User: My target is an ankyrin repeat domain-containing protein from Janthinobacterium, possibly just one domain of it.

Target sequence: MFALHAAIEQMDIKAARSLLEQGANVNARDPEVGMATALHIAVDIECEDACRRYDSGDADASPVPALTKLLLDFCADPSVPDAGGKTPRDWAVERNHFQAMTLFDSQR

Starting minibinder, 78 residues: NKASIYESMRYTLMFSRLKRAVKKYFGIEIESDSAEEIIEALKENGIDIDIEDLREIYLKYGSKGVEAFILELKKKAA

The predicted pose of the binder on its target:
């Protein structure tokens, strides 16, 4: 797994930012995760975090797009597909990550 | 209702992690997105998974739990 993908997987925003500042390829497709980009993983992890919070009793939990926003700030391309032809936006739709959908739609 | 949205979200997340783990440890690509088709494809490859067991593991341990569960199945298949 690429270092950027691993940082996103762990929700380690400081490590992810450092890797991006050092020139990590923000659009790299990782064969170990079905050619998913870091943006795919961010969407997935944000939803997983929200699901944990909801299941722990937070009735107002919703996915927070902190990792998604970080990647978009470094020009991540939300149209890059995984091995199955699904984009990060497709993953957001499948997971009801509405804030990520809004962010992707605002990228022109 | 919100409980229904989270049930749907949980199922999507759980099966996404299952497919990743099966690819990692068994080398099997599952292209189906429906729960029924995914489970049937696994059975055709000799991998019999109880959905309720998987759900309980995901609720308690998340994606790491699913990965550990599949790794354990791989070890037993050896």
């Amino acid at each position: 797994m690429f270092a950027l993908h691993a940082a996103i997987e762990q929700m380690d925003i400081k490590a992810a930012r450092s890797l991006l500042e050092q020139g990590a390829n923000v659009n790299a497709r990782d064969p170990e995760v079905g050619m998913a980009t870091a943006l795919h993983i961010a969407v997935d992890i944000e939803c997983e975090d929200a699901c944990r919070r909801y299941d722990s009793g937070d009735a107002d939990a919703s996915p927070v797009p902190a990792l998604t926003k970080l990647l978009l700030d470094f020009c991540a391309d939300p149209s890059v597909p995984d091995a199955g032809g699904k984009t990060p936006r497709d993953w957001a739709v499948e997971r009801n990550h509405f804030q990520a959908m809004t962010l992707f739609d605002s990228q022109r | 209702n919100k409980a229904s949205i989270y049930e749907s979200m949980r199922y999507t997340l759980m099966f996404s992690r299952l497919k990743r783990a099966v690819k990692k440890y068994f080398g099997i690509e599952i292209e189906s997105d429906s729960a029924e088709e995914i489970i049937e494809a696994l059975k055709e490859n000799g991998i019999d998974i109880d959905i309720e067991d998987l759900r309980e593991i995901y609720l308690k341990y998340g994606s790491k739990g699913v990965e550990a569960f599949i790794l354990e199945l791989k070890k037993k298949a050896a």

What is the site like?

Advisor: The binder lays its first helix across target helices and loops. The target offers nonpolar surface around Cys47, Cys51, Tyr54 and Pro63, and acidic groups at Glu9, Asp44, Glu48 and Asp55. All structures and binding changes here are computed, not measured.

User: Each candidate alters the baseline, the best binder so far. What's the predicted effect of Arg10Gln?

Advisor: Negative. In the first helix, binder Arg10 rests on target Cys51 and forms a salt bridge with Asp55. Glutamine keeps the packing but offers only a neutral hydrogen bond, probably a poorer match for that acid. Arg10 stays.

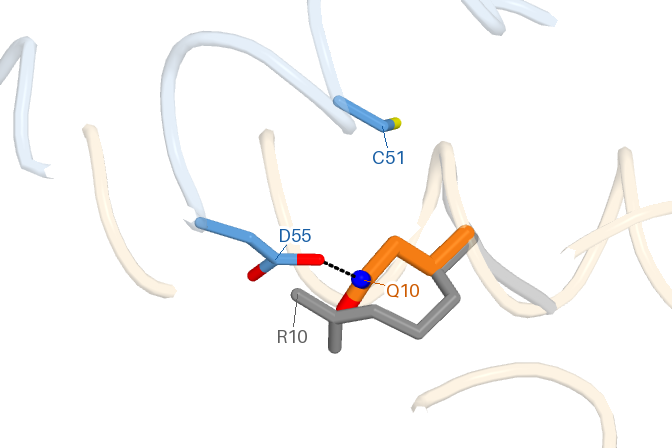
Arg10Gln beside target Cys51 and Asp55, with the old side chain gray, the new one orange and target residues blue. Here and below, any dashes link polar atoms that lie close in one sampled model; the text goes by what most predictions agree on, which may be fewer bonds.

User: How do Lys2Tyr and Leu13Met together change binding?

Advisor: They erode predicted binding severely. In the baseline, Lys2 lies against target Tyr54 and hydrogen-bonds to the backbone of Ala59 and Ala61, while Leu13 nestles among target Asp44, Cys47, Glu48 and Arg95. The candidate cannot be placed reliably, and the pair doesn't reveal which replacement is responsible.

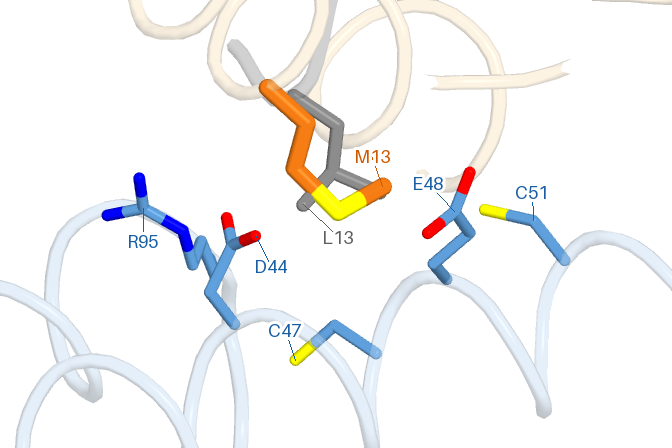
Leu13Met with target Asp44, Cys47, Glu48, Cys51 and Arg95.

User: Does Tyr6Lys improve binding?

Advisor: No, it is predicted to make it much worse. Binder Tyr6 covers target Ala50, Cys51 and Tyr54 and hydrogen-bonds to the backbone of Ala61 and Ser62. Lysine retains only Tyr54, and binder Lys2 loses contacts too. A charge may be unwelcome on this largely nonpolar patch.

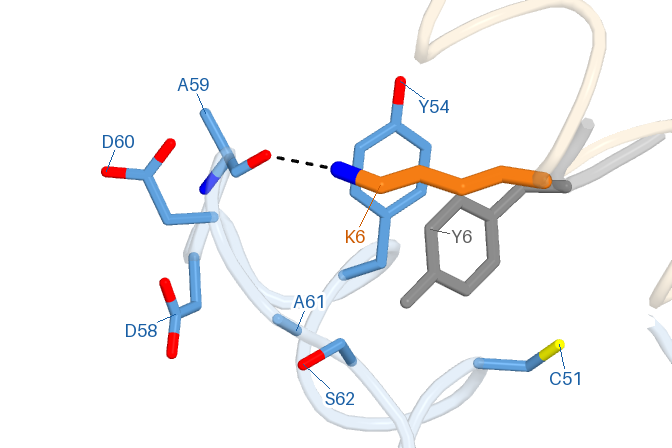
Tyr6Lys near target Cys51, Tyr54, Ala61 and Ser62.

User: What would you expect Arg17Ile to do?

Advisor: Probably weaken binding greatly. Arg17, further along the first helix, forms salt bridges with target Glu9, Asp44 and Glu48. Isoleucine makes no lasting contact, and binder Arg20 swaps target Glu9 for Asp44, nearing the like-charged Arg95. The acidic cluster seems to need a positive partner.

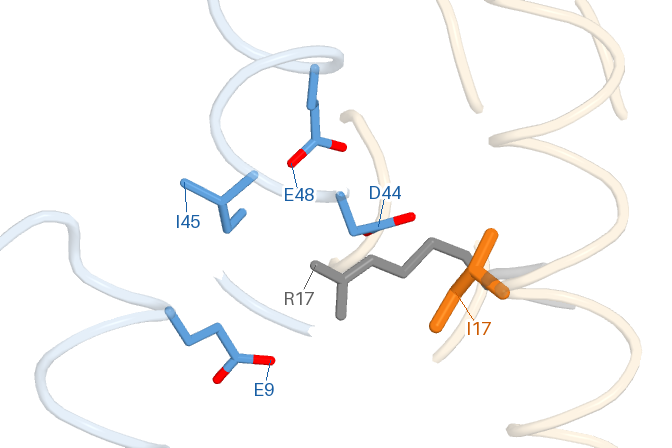
Arg17Ile facing target Glu9, Asp44 and Glu48.

User: What's the effect of Leu13Met alone?

Advisor: Strongly negative, by prediction. Methionine keeps target Cys47 and Glu48 but trades Asp44 and Arg95 for Cys51. Binder Met9 also loses target Pro63, and binder Ser16 its hydrogen bond to target Arg95. Leucine's branched shape apparently fits better, and this replacement could suffice to explain the earlier pair's result.

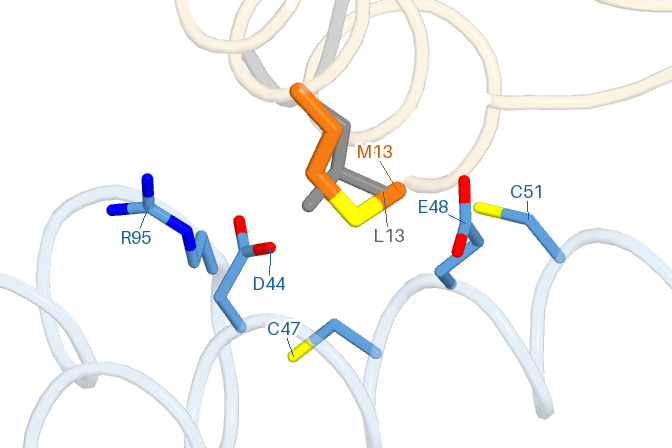
Leu13Met among target Asp44, Cys47, Glu48, Cys51 and Arg95.

User: How do Met9Gln and Ser63Lys change binding?

Advisor: They sharply erode it in the prediction. Binder Met9 sits against target Cys47 and Pro63, while Ser63, in the fourth helix, only grazes target Glu48. No dependable bound arrangement emerges. Burying a polar amide at position 9 could be costly, but neither replacement is isolated.

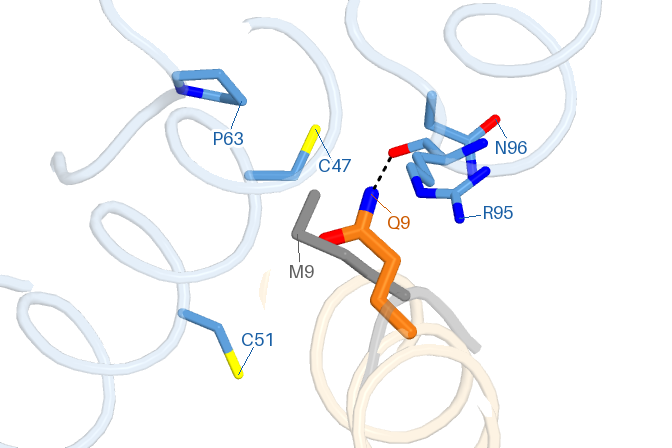
Met9Gln near target Cys47, Cys51 and Pro63.

User: Do Tyr6Val and Lys23Leu improve binding?

Advisor: Yes, predicted binding improves, and this becomes the baseline. Valine keeps only target Tyr54, as lysine did, but carries no charge. At the first helix's far end, Leu23 brushes target Pro31, Glu32 and Gly34, where Lys23 had no stable contact. Binder Lys2 also gains target Asp60. These modest contacts don't clearly explain the gain, and the credit belongs to the pair.

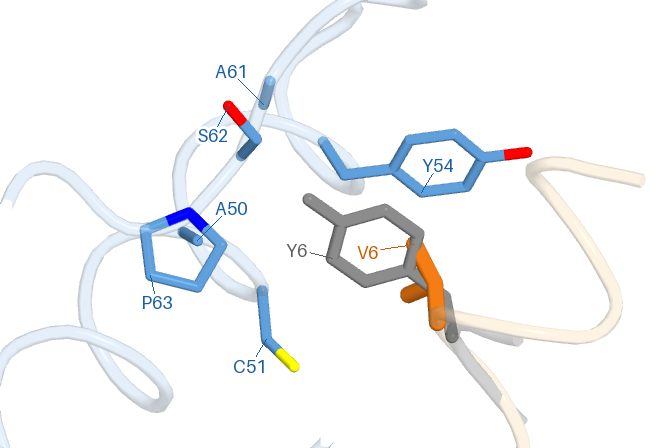
Tyr6Val beside target Ala50, Cys51 and Tyr54.

User: What would you expect from Ala3Leu with Met9Tyr?

Advisor: Probably weaker binding. Leu3 loses alanine's light touch on target Tyr54. Tyr9 keeps methionine's contacts with target Cys47, Cys51 and Pro63, adding Arg95 and a hydrogen bond to the Cys47 backbone. Binder Ser4 and Val6 gain packing, but Lys2 loses its hold on target Tyr54, Asp60 and Ala61. The added bulk may displace the helix tip, so both are dropped.

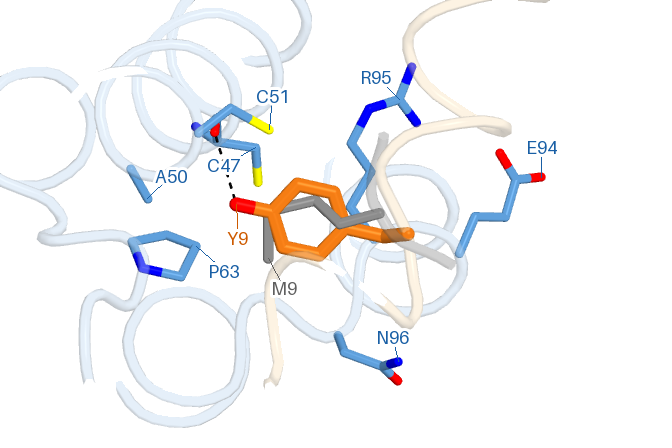
Met9Tyr near target Cys47, Pro63 and Arg95.

User: What's the effect of Ala3Gln?

Advisor: Neutral, as predicted. Both side chains just skim target Tyr54, suggesting a peripheral position. The baseline keeps alanine.

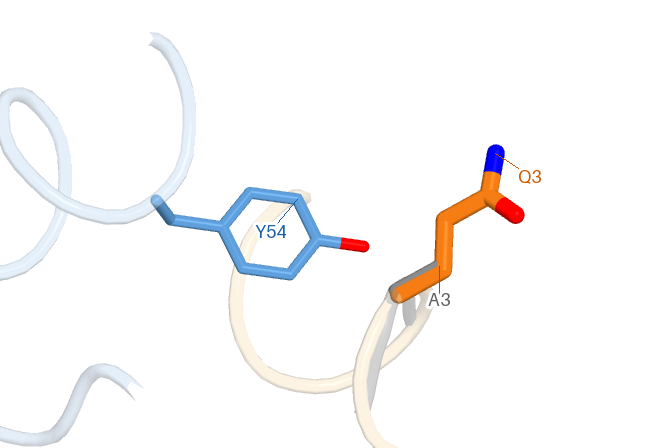
Ala3Gln beside target Tyr54.

User: How does Glu31Phe change binding?

Advisor: It boosts predicted binding greatly and joins the baseline. Glu31, in a binder loop, has no persistent target contact, whereas phenylalanine lies on target Ala83 and Gly84. Those small residues plausibly leave a flat surface for the ring. Binder Leu23 also gains target Val33, and Ser16 hydrogen-bonds to target Asp44, although some polar links disappear, including binder Arg17's bridge to Asp44.

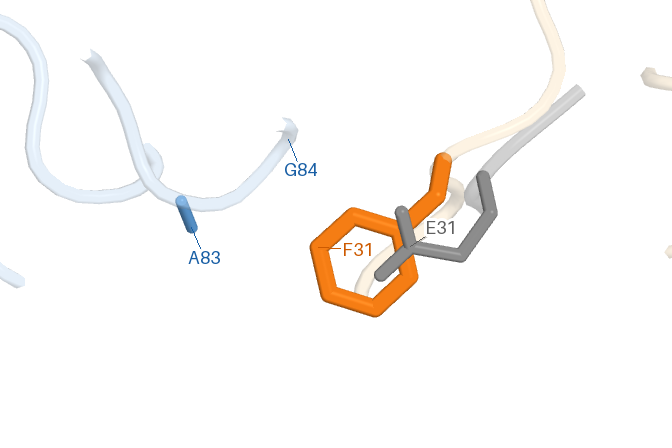
Glu31Phe with target Ala83 and Gly84.

User: Does Ser8Ala improve binding?

Advisor: No, the prediction is roughly neutral. Ser8, in the first helix, scarcely reaches target Asn96, so alanine seems to give up little by losing that contact. Serine stays.

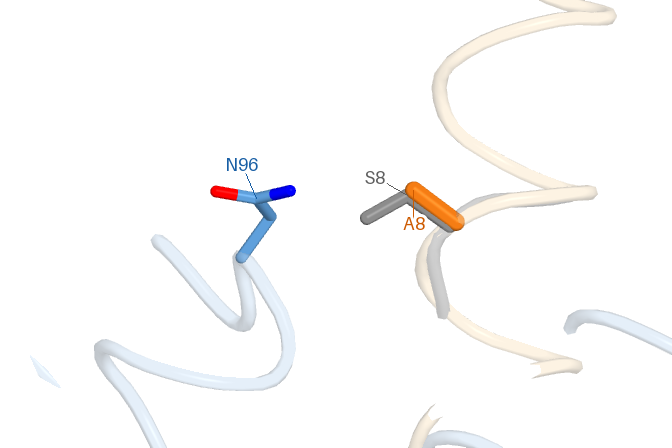
Ser8Ala near target Asn96.

User: What would you expect Leu13Lys to do?

Advisor: Probably weaken binding drastically. Leucine's snug contacts with target Asp44, Cys47, Glu48 and Arg95 give way to an uncertain placement of the binder. Despite the nearby acids, this spot seems to call for a branched nonpolar side chain.

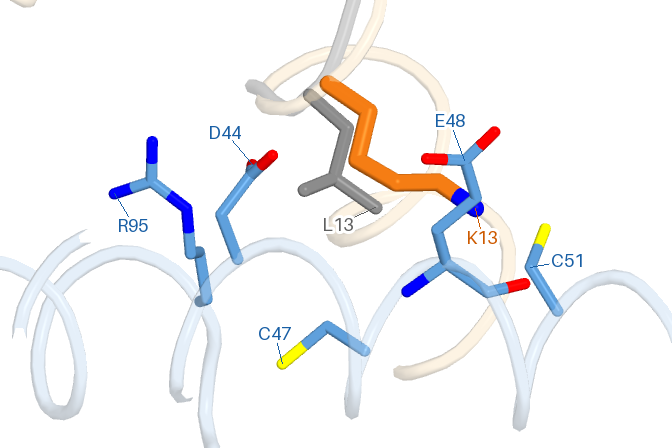
Leu13Lys amid target Asp44, Cys47, Glu48 and Arg95.

User: What's the effect of Met9Asp with Arg10His?

Advisor: Very negative in the prediction, with no trustworthy complex. Aspartate would put a charge where methionine meets target Cys47, Cys51 and Pro63. Histidine, shorter and mostly neutral, would hardly reproduce arginine's bridge to target Asp55. Either could be responsible.

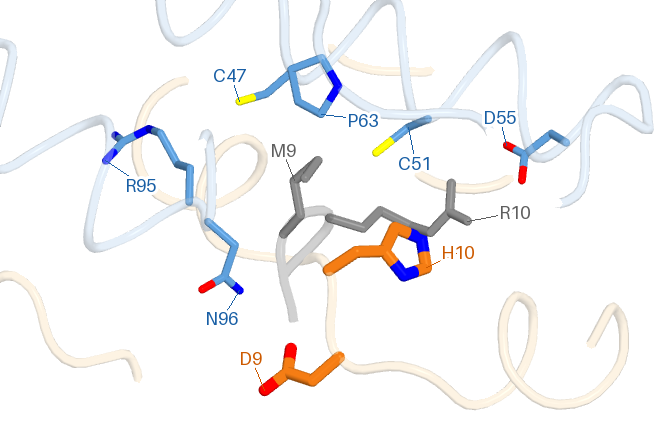
Met9Asp and Arg10His laid onto the baseline's pose, near target Cys47, Cys51, Asp55 and Pro63.

User: How does Arg20Tyr change binding?

Advisor: It erodes predicted binding heavily. Arg20, in the first helix, pairs with target Glu9. Tyrosine settles against target Val33 and Trp91 instead, while binder Leu23 loses Val33 and Ser16 loses target Asp44. The new packing apparently cannot repay those losses and the missing salt bridge.

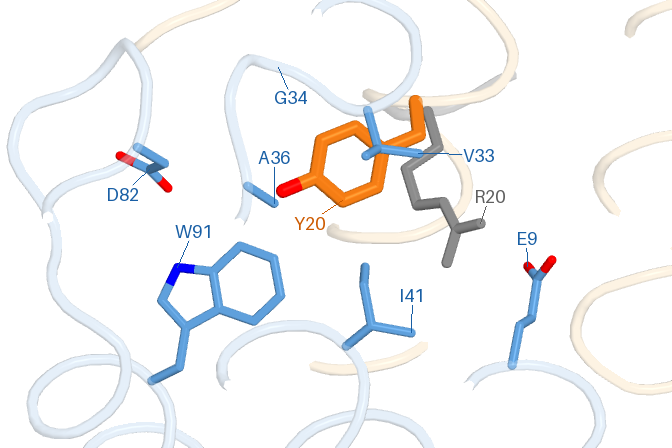
Arg20Tyr near target Glu9, Val33 and Trp91.

User: Do Ser8Gly and Leu23Lys improve binding?

Advisor: No, modelled binding gets worse. Gly8 loses serine's faint contact with target Asn96, and Lys23 merely grazes target Pro31 where leucine rested on Val33. The lost nonpolar contact may matter, but glycine can also loosen a helix, and the two effects aren't separated.

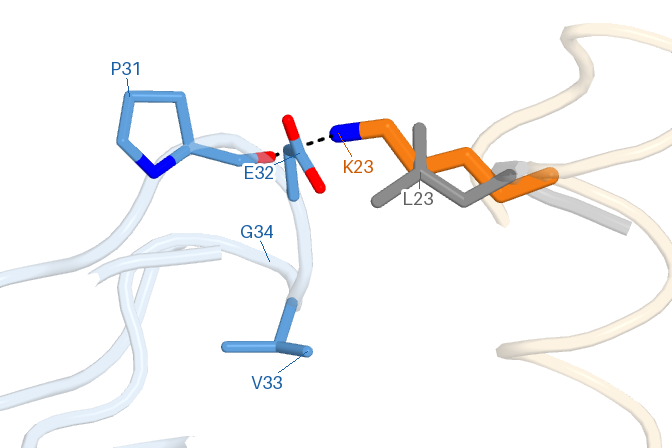
Leu23Lys beside target Pro31, Glu32, Val33 and Gly34.

User: What would you expect from Arg17Asn?

Advisor: Probably weaker binding. Arginine's salt bridges to target Glu9 and Glu48 shrink to a hydrogen bond with Glu48, and binder Ser16 lets go of target Asp44. A short, neutral amide seems only a partial substitute.

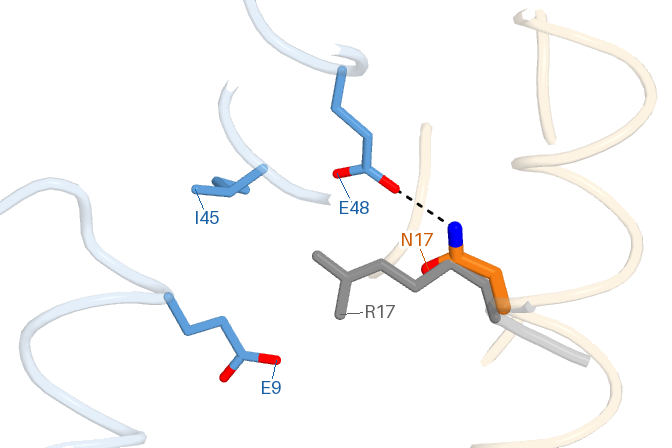
Arg17Asn facing target Glu9, Ile45 and Glu48.

User: What's the effect of Arg17Gln?

Advisor: Strongly negative, the prediction says. Glutamine loses both bridges and holds no target residue consistently, while binder Ser16 and Leu23 lose their partners too. Extra length evidently doesn't make up for the missing charge.

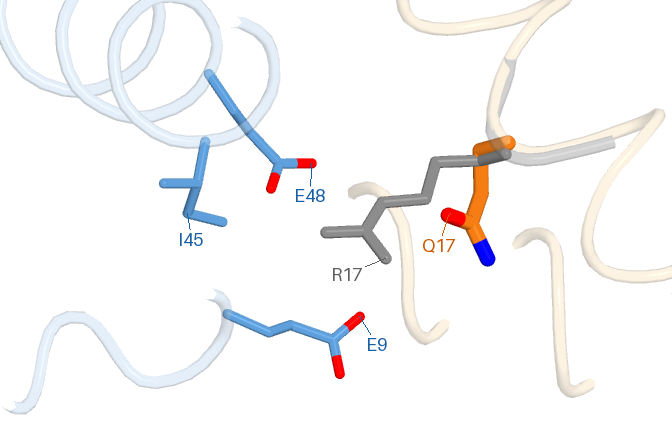
Arg17Gln near target Glu9, Ile45 and Glu48.

User: How does Phe31Tyr change binding?

Advisor: It leaves predicted binding about as is. Either ring covers target Ala83 and Gly84, and the hydroxyl appears to add nothing. Phenylalanine stays.

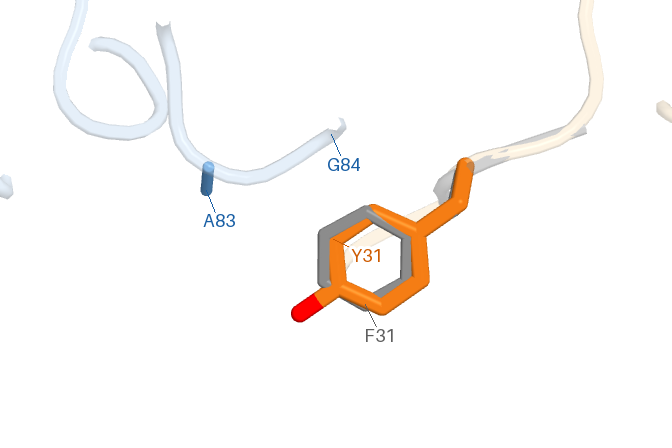
Phe31Tyr against target Ala83 and Gly84.

User: Does Arg20His improve binding?

Advisor: No, it is expected to make it far worse. Like tyrosine, histidine gives up target Glu9 for Val33, and binder Leu23 and Ser16 lose their contacts. Binder Arg17 regains target Asp44, but that apparently cannot compensate.

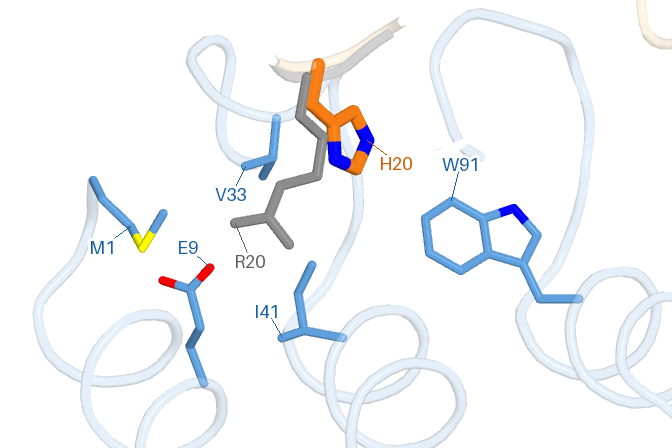
Arg20His near target Glu9, Val33 and Trp91.

User: Which design comes out best?

Advisor: The one carrying Tyr6Val, Lys23Leu and Glu31Phe. It has a confidently modelled interface and is predicted to bind far better than the start.

Final sequence: NKASIVESMRYTLMFSRLKRAVLKYFGIEIFSDSAEEIIEALKENGIDIDIEDLREIYLKYGSKGVEAFILELKKKAA

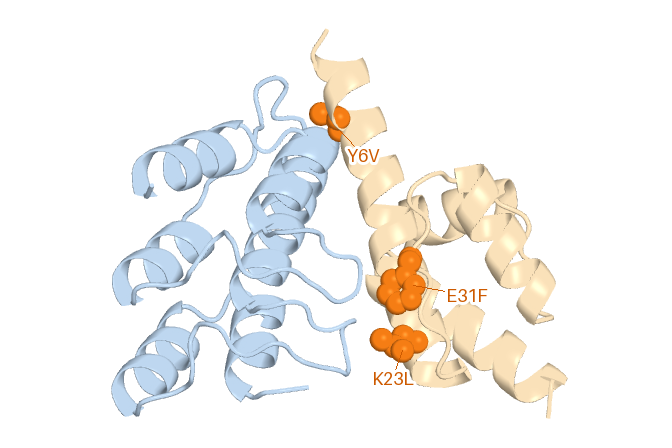
The final complex, with the target pale blue, the binder pale orange and the side chains that differ from the start as orange spheres.

User: What does this target want from a binder?

Advisor: The predictions favor a helix with a nonpolar middle and positive charges facing the target's acids. Binder Leu13 suits the spot by target Cys47 and Arg95, with Met9 against target Cys51 and Pro63, though position 9 is only varied in pairs. Arginines are preferred at 10, for target Asp55, at 17, for Glu9 and Glu48, and at 20, for Glu9.

Around that core, they favor phenylalanine or tyrosine at binder position 31, over target Ala83 and Gly84. Val6 and Leu23 are supported as a pair, and binder Lys2 appears to secure the helix tip near target Tyr54. Positions 3 and 8 tolerate glutamine and alanine respectively. The changes to avoid are lysine at 6 or 13, methionine at 13, and neutral replacements for the three arginines, even ones that bring new packing.